# A minibinder against an Aureobasidium BTB domain-containing protein

The starting design is a 64-residue minibinder that lays a strand along the edge of a sheet in its target, a BTB domain-containing protein from Aureobasidium, and sets a helix against the sheet's face. All structures and binding outcomes here come from computation, and none has been measured.

Target sequence: MASQLCDPSSVLVKIKEDGTTYIFELPREELCSLSPFFKTAFEGRFLEAQTGIMDMEDVSVELFGDFARWIATDQLQHHTLEDLVNLYVLADKFDIRVLREAITDELTTECFKPDFDVPDWKVIWFMMENIPKCYPIHSLLATAVARVLWHEVERLEGLPYGFGVRVKSNLDKPYGLCDECFSQDESHDTSEYCDHFFDQSSDFDPRHYHEVVPDNRG

Starting binder: GKYTISEEMTGLSDAARAFWVEPREPAPGERPMSEEELRELVREVAPLSSPETQEMILEILRSL

Computed backbone of the complex, before any changes:
Amino acid sequence: MASQLCDPSSVLVKIKEDGTTYIFELPREELCSLSPFFKTAFEGRFLEAQTGIMDMEDVSVELFGDFARWIATDQLQHHTLEDLVNLYVLADKFDIRVLREAITDELTTECFKPDFDVPDWKVIWFMMENIPKCYPIHSLLATAVARVLWHEVERLEGLPYGFGVRVKSNLDKPYGLCDECFSQDESHDTSEYCDHFFDQSSDFDPRHYHEVVPDNRG
Amino acid sequence: GKYTISEEMTGLSDAARAFWVEPREPAPGERPMSEEELRELVREVAPLSSPETQEMILEILRSL
Repeated sequence: MASQLCDPSSVLVKIKEDGTTYIFELPREELCSLSPFFKTAFEGRFLEAQTGIMDMEDVSVELFGDFARWIATDQLQHHTLEDLVNLYVLADKFDIRVLREAITDELTTECFKPDFDVPDWKVIWFMMENIPKCYPIHSLLATAVARVLWHEVERLEGLPYGFGVRVKSNLDKPYGLCDECFSQDESHDTSEYCDHFFDQSSDFDPRHYHEVVPDNRG
Repeated sequence: GKYTISEEMTGLSDAARAFWVEPREPAPGERPMSEEELRELVREVAPLSSPETQEMILEILRSL
């Protein structure tokens, strides 16, 4: 009965942090169907496929807990922008496209609120260093910041250079700006932002920041 | 004898659970937990996990 030590419906991910060992029990089939990273480990020829146990390095318990809650609930509520950026890095590591898309959906909700302001430069820099520039999160955040800085263009100098260039390219015609606001610069309230950016008559589609599947599969 | 009480993380579904094991200094004269004591601890900490998963957790505890 040695094979009975591996539960075919569950896997365990083990994280050691500050002397404490944390054990996450996750659904094997769902995890492997979502993630080529976990599929390779648990359905391949590695030790993890035999034991059902993986040691996870360089991921905090809190961050992995956020991932586990998403697996369990299909929800990403109550995360800060920094938390979502960190989770996006993890979603890239695990190669889970639907999680990356769920994160950009949540970011769209948070970043286009009227009270959104430019994130801490450290968060922007971390995104730039850890997330490949081909991912849509860069354009999403740059657009959100462009909508904040539309009437405060001097603040571009405070951004990391590569990100500032991306923000600047979005200042001429920001996504989601209504035609009336864009064409009538003297009639607008010149405060921090134009309230029309969130006009519900604009077709603001968070799927704009989803990934395009190449049409070369045949 | 190095184990402390672990807790199932609240807010997760039946399909996902978490618990933890903290190291501690043994009390003077304290003996290591027996195999059956470890099994009882696993049943208490992870009561909703299958018997197979409980064996996997036990294997982790043995390796600590």

On the binder's second strand, Arg17, Phe19 and Val21 make backbone hydrogen bonds with the target's Glu25, Ile23 and Thr21, respectively. The binder's second helix brings Met56 and Ile60 onto a mostly hydrophobic patch around the target's Leu12 and Ile53. In a loop, the binder's own Leu12 rests against target Arg69.

Each design is compared with its parent, the best design up to that point.

## M56Y

Here M56Y sharply lowers predicted binding. In the second helix, Met56 lies against the target's Val11, Leu12, Gly52 and Ile53. Tyrosine keeps only Ile53 of these and meets Pro8 and Thr51 instead. The rigid ring probably cannot follow a surface that flexible methionine fits, and Met56 stays.

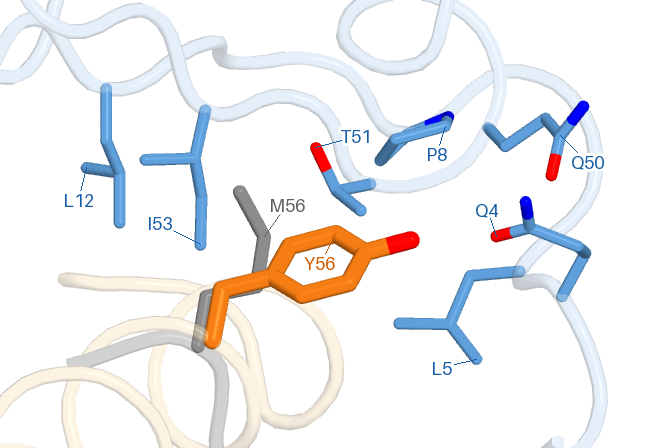
M56Y with the old side chain in gray, the new one in orange and target residues in blue, including Pro8, Leu12, Thr51 and Ile53. These views use one predicted model apiece and draw its polar contacts as dashes; some don't hold up in repeat predictions, and the text doesn't count them.

## E7P

In the E7P variant, modelled recognition of the target is intact. Position 7 lies in the binder's first strand, where neither glutamate nor proline makes a lasting contact with the target. Proline can disrupt a strand, but it has no apparent cost here. The parent is kept.

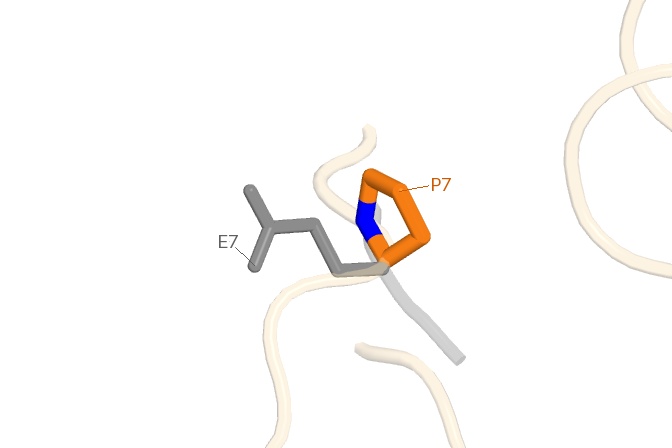
E7P, with no target residue near enough to draw.

## F19Y

It would seem that F19Y leaves predicted affinity higher. Like phenylalanine, Tyr19 lies against target Ile23 and pairs with its backbone, while the added hydroxyl forms a hydrogen bond to target Glu25. A donor beside a carboxylate is a plausible source of the gain, though that is only an inference. This design becomes the parent.

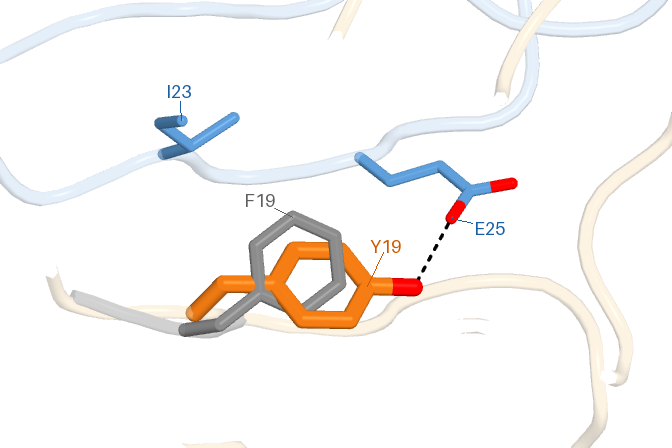
F19Y beside target Ile23 and Glu25.

## L61V

When L61V is introduced into the parent, computed binding holds steady. Neither side chain at this second-helix position keeps in touch with the target. Elsewhere, binder Glu22 picks up target Thr20 and binder Leu64 picks up target Thr21, with no net benefit. Leu61 is retained.

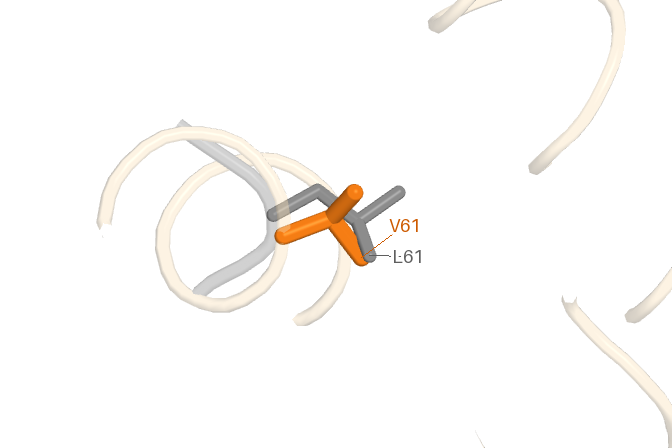
L61V, with no target residue within drawing distance.

## I57V

Relative to the parent, I57V is predicted to be detrimental to binding. Ile57, in the second helix, only grazes the target's Leu12 and Ile23. Valine settles against that leucine, and binder Ala16 gains a contact with target Ala72, so the contacts do not explain the decline. The missing carbon may help brace the helix against the binder's strand. Ile57 stays.

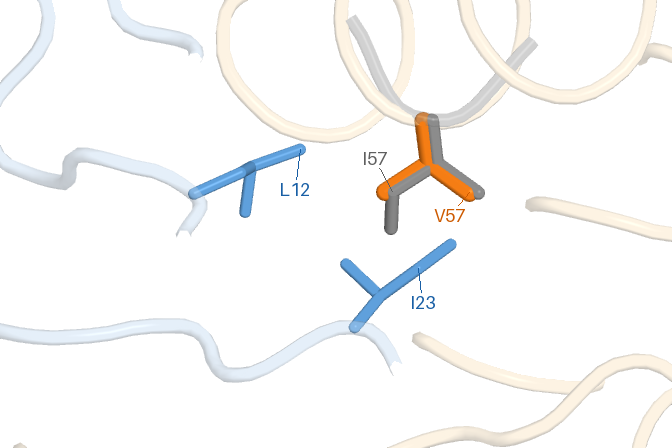
I57V near target Leu12 and Ile23.

## R17Y

R17Y probably binds more loosely than the parent, according to the prediction. Arg17, on the pairing strand, holds target Glu25 through backbone hydrogen bonding, side-chain packing and a salt bridge. Tyrosine preserves the first two but has no charge for the third. The lost ion pair is the likely cost, and arginine is kept.

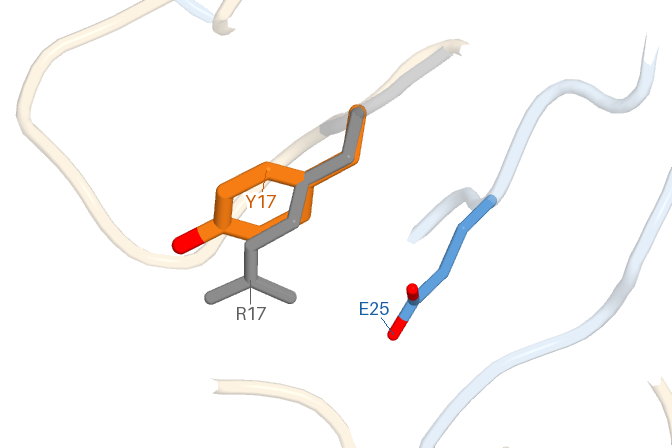
R17Y next to target Glu25.

## T53V

Here T53V keeps predicted binding steady. Thr53, in the second helix, leans on target Glu25. Valine, of nearly the same shape, does so too and adds target Ser10, while binder Met56 reaches target Pro8. The threonine hydroxyl appears dispensable, but removing it brings no advantage, so the parent stands.

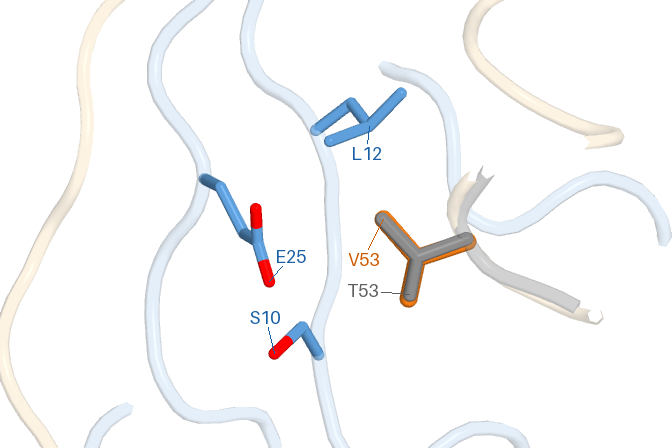
T53V with target Ser10, Leu12 and Glu25.

## W20R

In the W20R variant, predicted recognition of the target is better. Trp20, on the pairing strand, covers the target's Thr20 and Tyr22, whereas arginine touches only Tyr22. Binder Val21 now adds packing to its backbone bond with target Thr21, and a hydrogen bond that the parent makes from Ser13 to the backbone of target Ala72 disappears.

These exchanges do not clearly account for the gain. Arginine can lie along an aromatic ring while leaving its charge in water, which may suit this spot better than a bulky indole. The new parent carries F19Y/W20R.

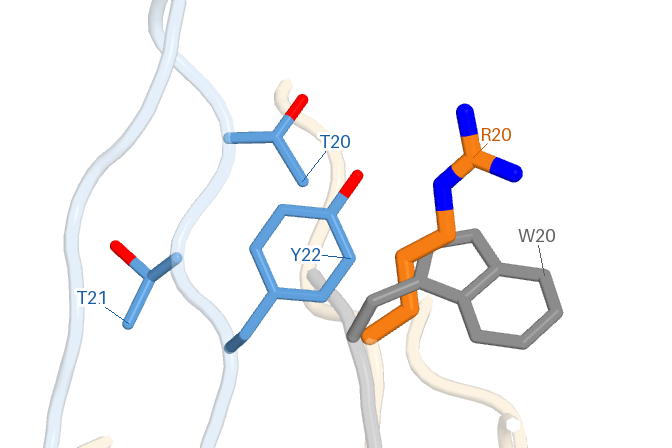
W20R alongside target Thr20, Thr21 and Tyr22.

## Y19F

Y19F would seem to leave computed affinity where it was. This reversion removes the hydrogen bond to target Glu25 but preserves the backbone pairing and ring contact with target Ile23. With Arg20 present, the hydroxyl therefore matters little, and its earlier benefit may depend on the surrounding sequence. Tyr19 is carried forward, since phenylalanine offers no improvement.

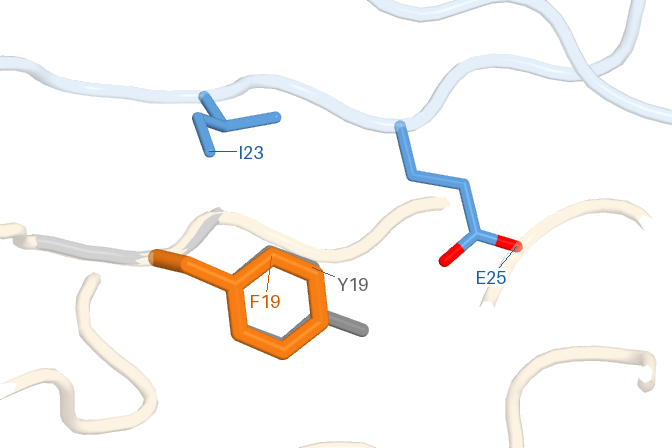
Y19F beside target Ile23 and Glu25.

## M9F

With M9F introduced into the parent, modelled binding holds steady. Neither methionine nor phenylalanine at this loop position engages the target consistently, so the ring adds hydrophobic surface without finding a partner. Binder Arg20 gains a contact with target Thr20, to no evident effect. Met9 remains.

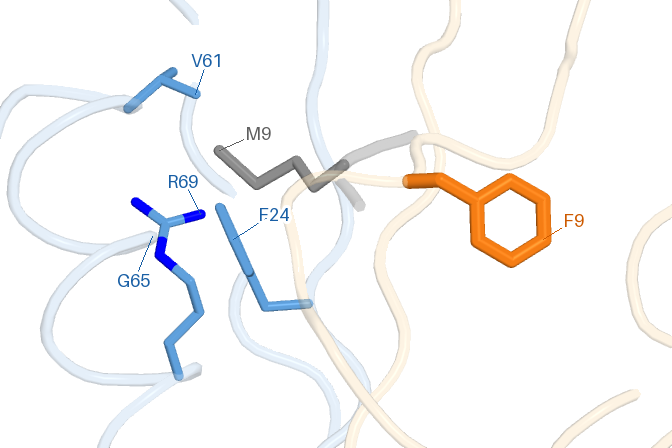
M9F with target Phe24, Val61, Gly65 and Arg69.

## A15F

A15F is predicted to be neutral for binding relative to the parent. Ala15, in the loop before the pairing strand, rests on Ala72 of a target helix. Phenylalanine merely brushes that residue and the target's Glu25, Leu26 and Pro27, suggesting that there is no pocket for the ring. The replacement is not kept.

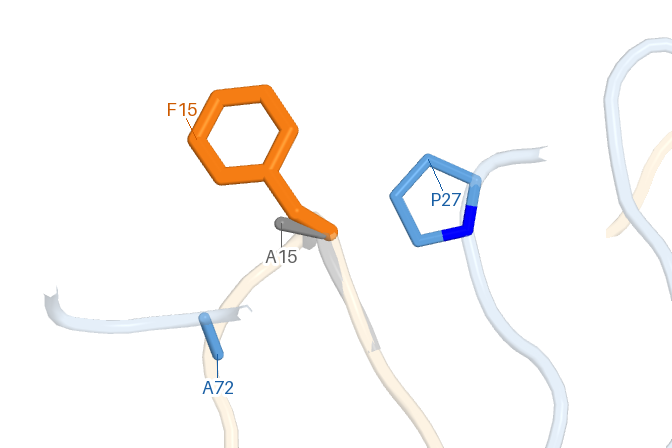
A15F near target Pro27 and Ala72.

## A15G

A15G is probably indistinguishable from the parent in computed binding. Without the methyl group, the contact with target Ala72 fades to a glancing one, like those glycine makes with the target's Glu25, Leu26 and Pro27. Since both growing and shrinking the side chain are tolerated, Ala15 likely contributes little. The parent is unchanged.

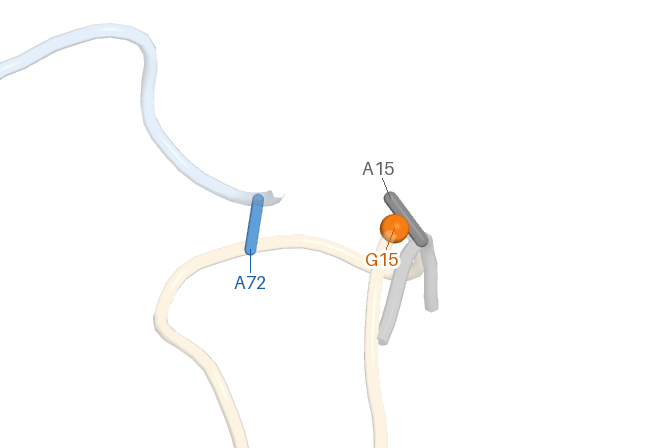
A15G near target Ala72.

## I60M

Here I60M lowers predicted binding. From the second helix, Ile60 fits among the target's Leu12, Lys14, Ile23 and Ile53. Methionine retains only Lys14 and Ile23, and binder Met56 also loses target Ile53.

Contacts gained elsewhere do not compensate: binder Ser13 bonds to the backbone of target Ala72, binder Val21 meets target Ile23, and binder Glu52 meets target Leu5. The compact, branched isoleucine apparently fills the patch better than a linear chain, and it stays.

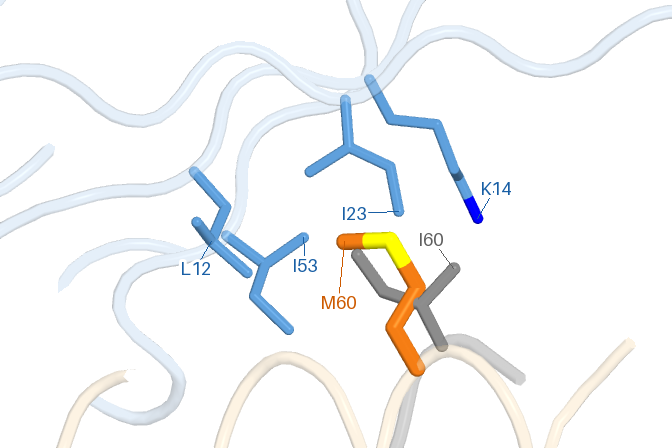
I60M among target Leu12, Lys14, Ile23 and Ile53.

## E52Q

In the E52Q variant, recognition of the target is predicted to be intact. Glu52, in the second helix, skims Leu5, Cys6 and Pro8 in the target's N-terminal loop. Glutamine sits more firmly on Pro8, but neither that contact nor the loss of charge seems to matter at this rim. Glu52 is retained.

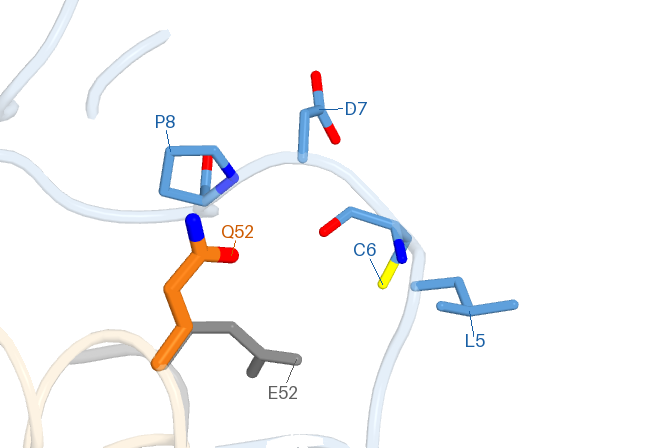
E52Q beside target Leu5, Cys6, Asp7 and Pro8.

## A15I

A15I appears to leave modelled affinity where it was. Isoleucine keeps the contact with target Ala72 and extends to target Pro27. Even this added hydrophobic contact brings no gain, consistent with a loop position that is indifferent to side-chain size. Ala15 stays.

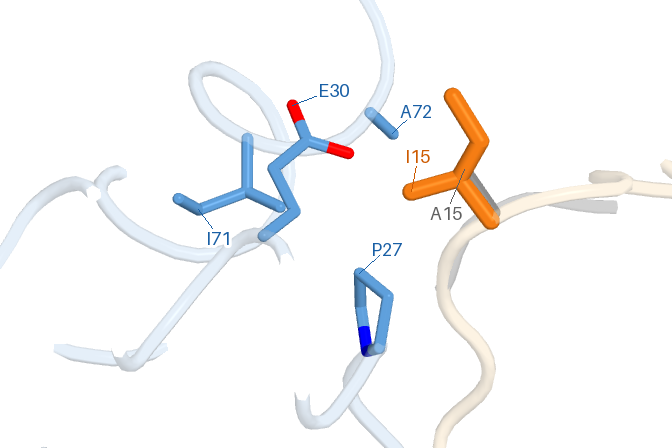
A15I with target Pro27, Glu30, Ile71 and Ala72.

## What the predictions favor for this target

The best design carries F19Y/W20R. It is predicted to bind far better than the starting design, and its interface is modelled with confidence.

Final binder: GKYTISEEMTGLSDAARAYRVEPREPAPGERPMSEEELRELVREVAPLSSPETQEMILEILRSL

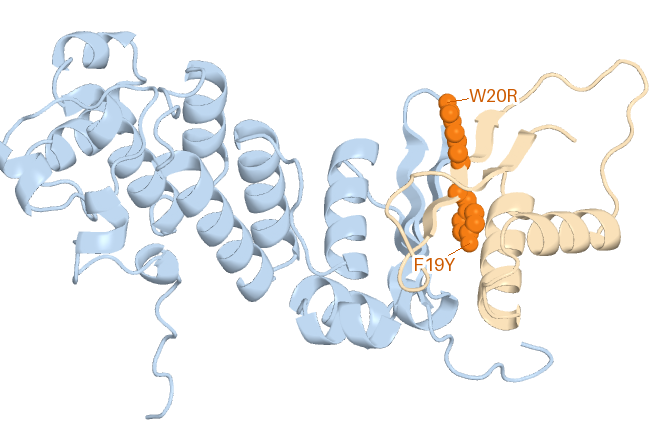
The final complex, with the target in pale blue, the binder in pale orange and the F19Y/W20R side chains as orange spheres.

The predictions favor a binder strand paired through positions 17, 19 and 21 with the target's Glu25, Ile23 and Thr21. Position 17 appears to need a positive charge facing Glu25, and position 19 is well served by an aromatic ring against Ile23. Tyrosine there can also reach Glu25, although phenylalanine does about as well once Arg20 is present. At position 20, arginine is preferred to tryptophan beside target Tyr22.

On the binder's helix, the predictions favor closely fitted nonaromatic hydrophobic residues over the patch around target Leu12 and Ile53: flexible Met56, with branched Ile57 and Ile60. The changes to avoid are a bulky ring at 56, a shorter chain at 57, a linear one at 60 and loss of the charge at 17. Binder positions 7, 9, 15, 52, 53 and 61 tolerate the replacements tried, but extra contacts from these sites bring no predicted gain.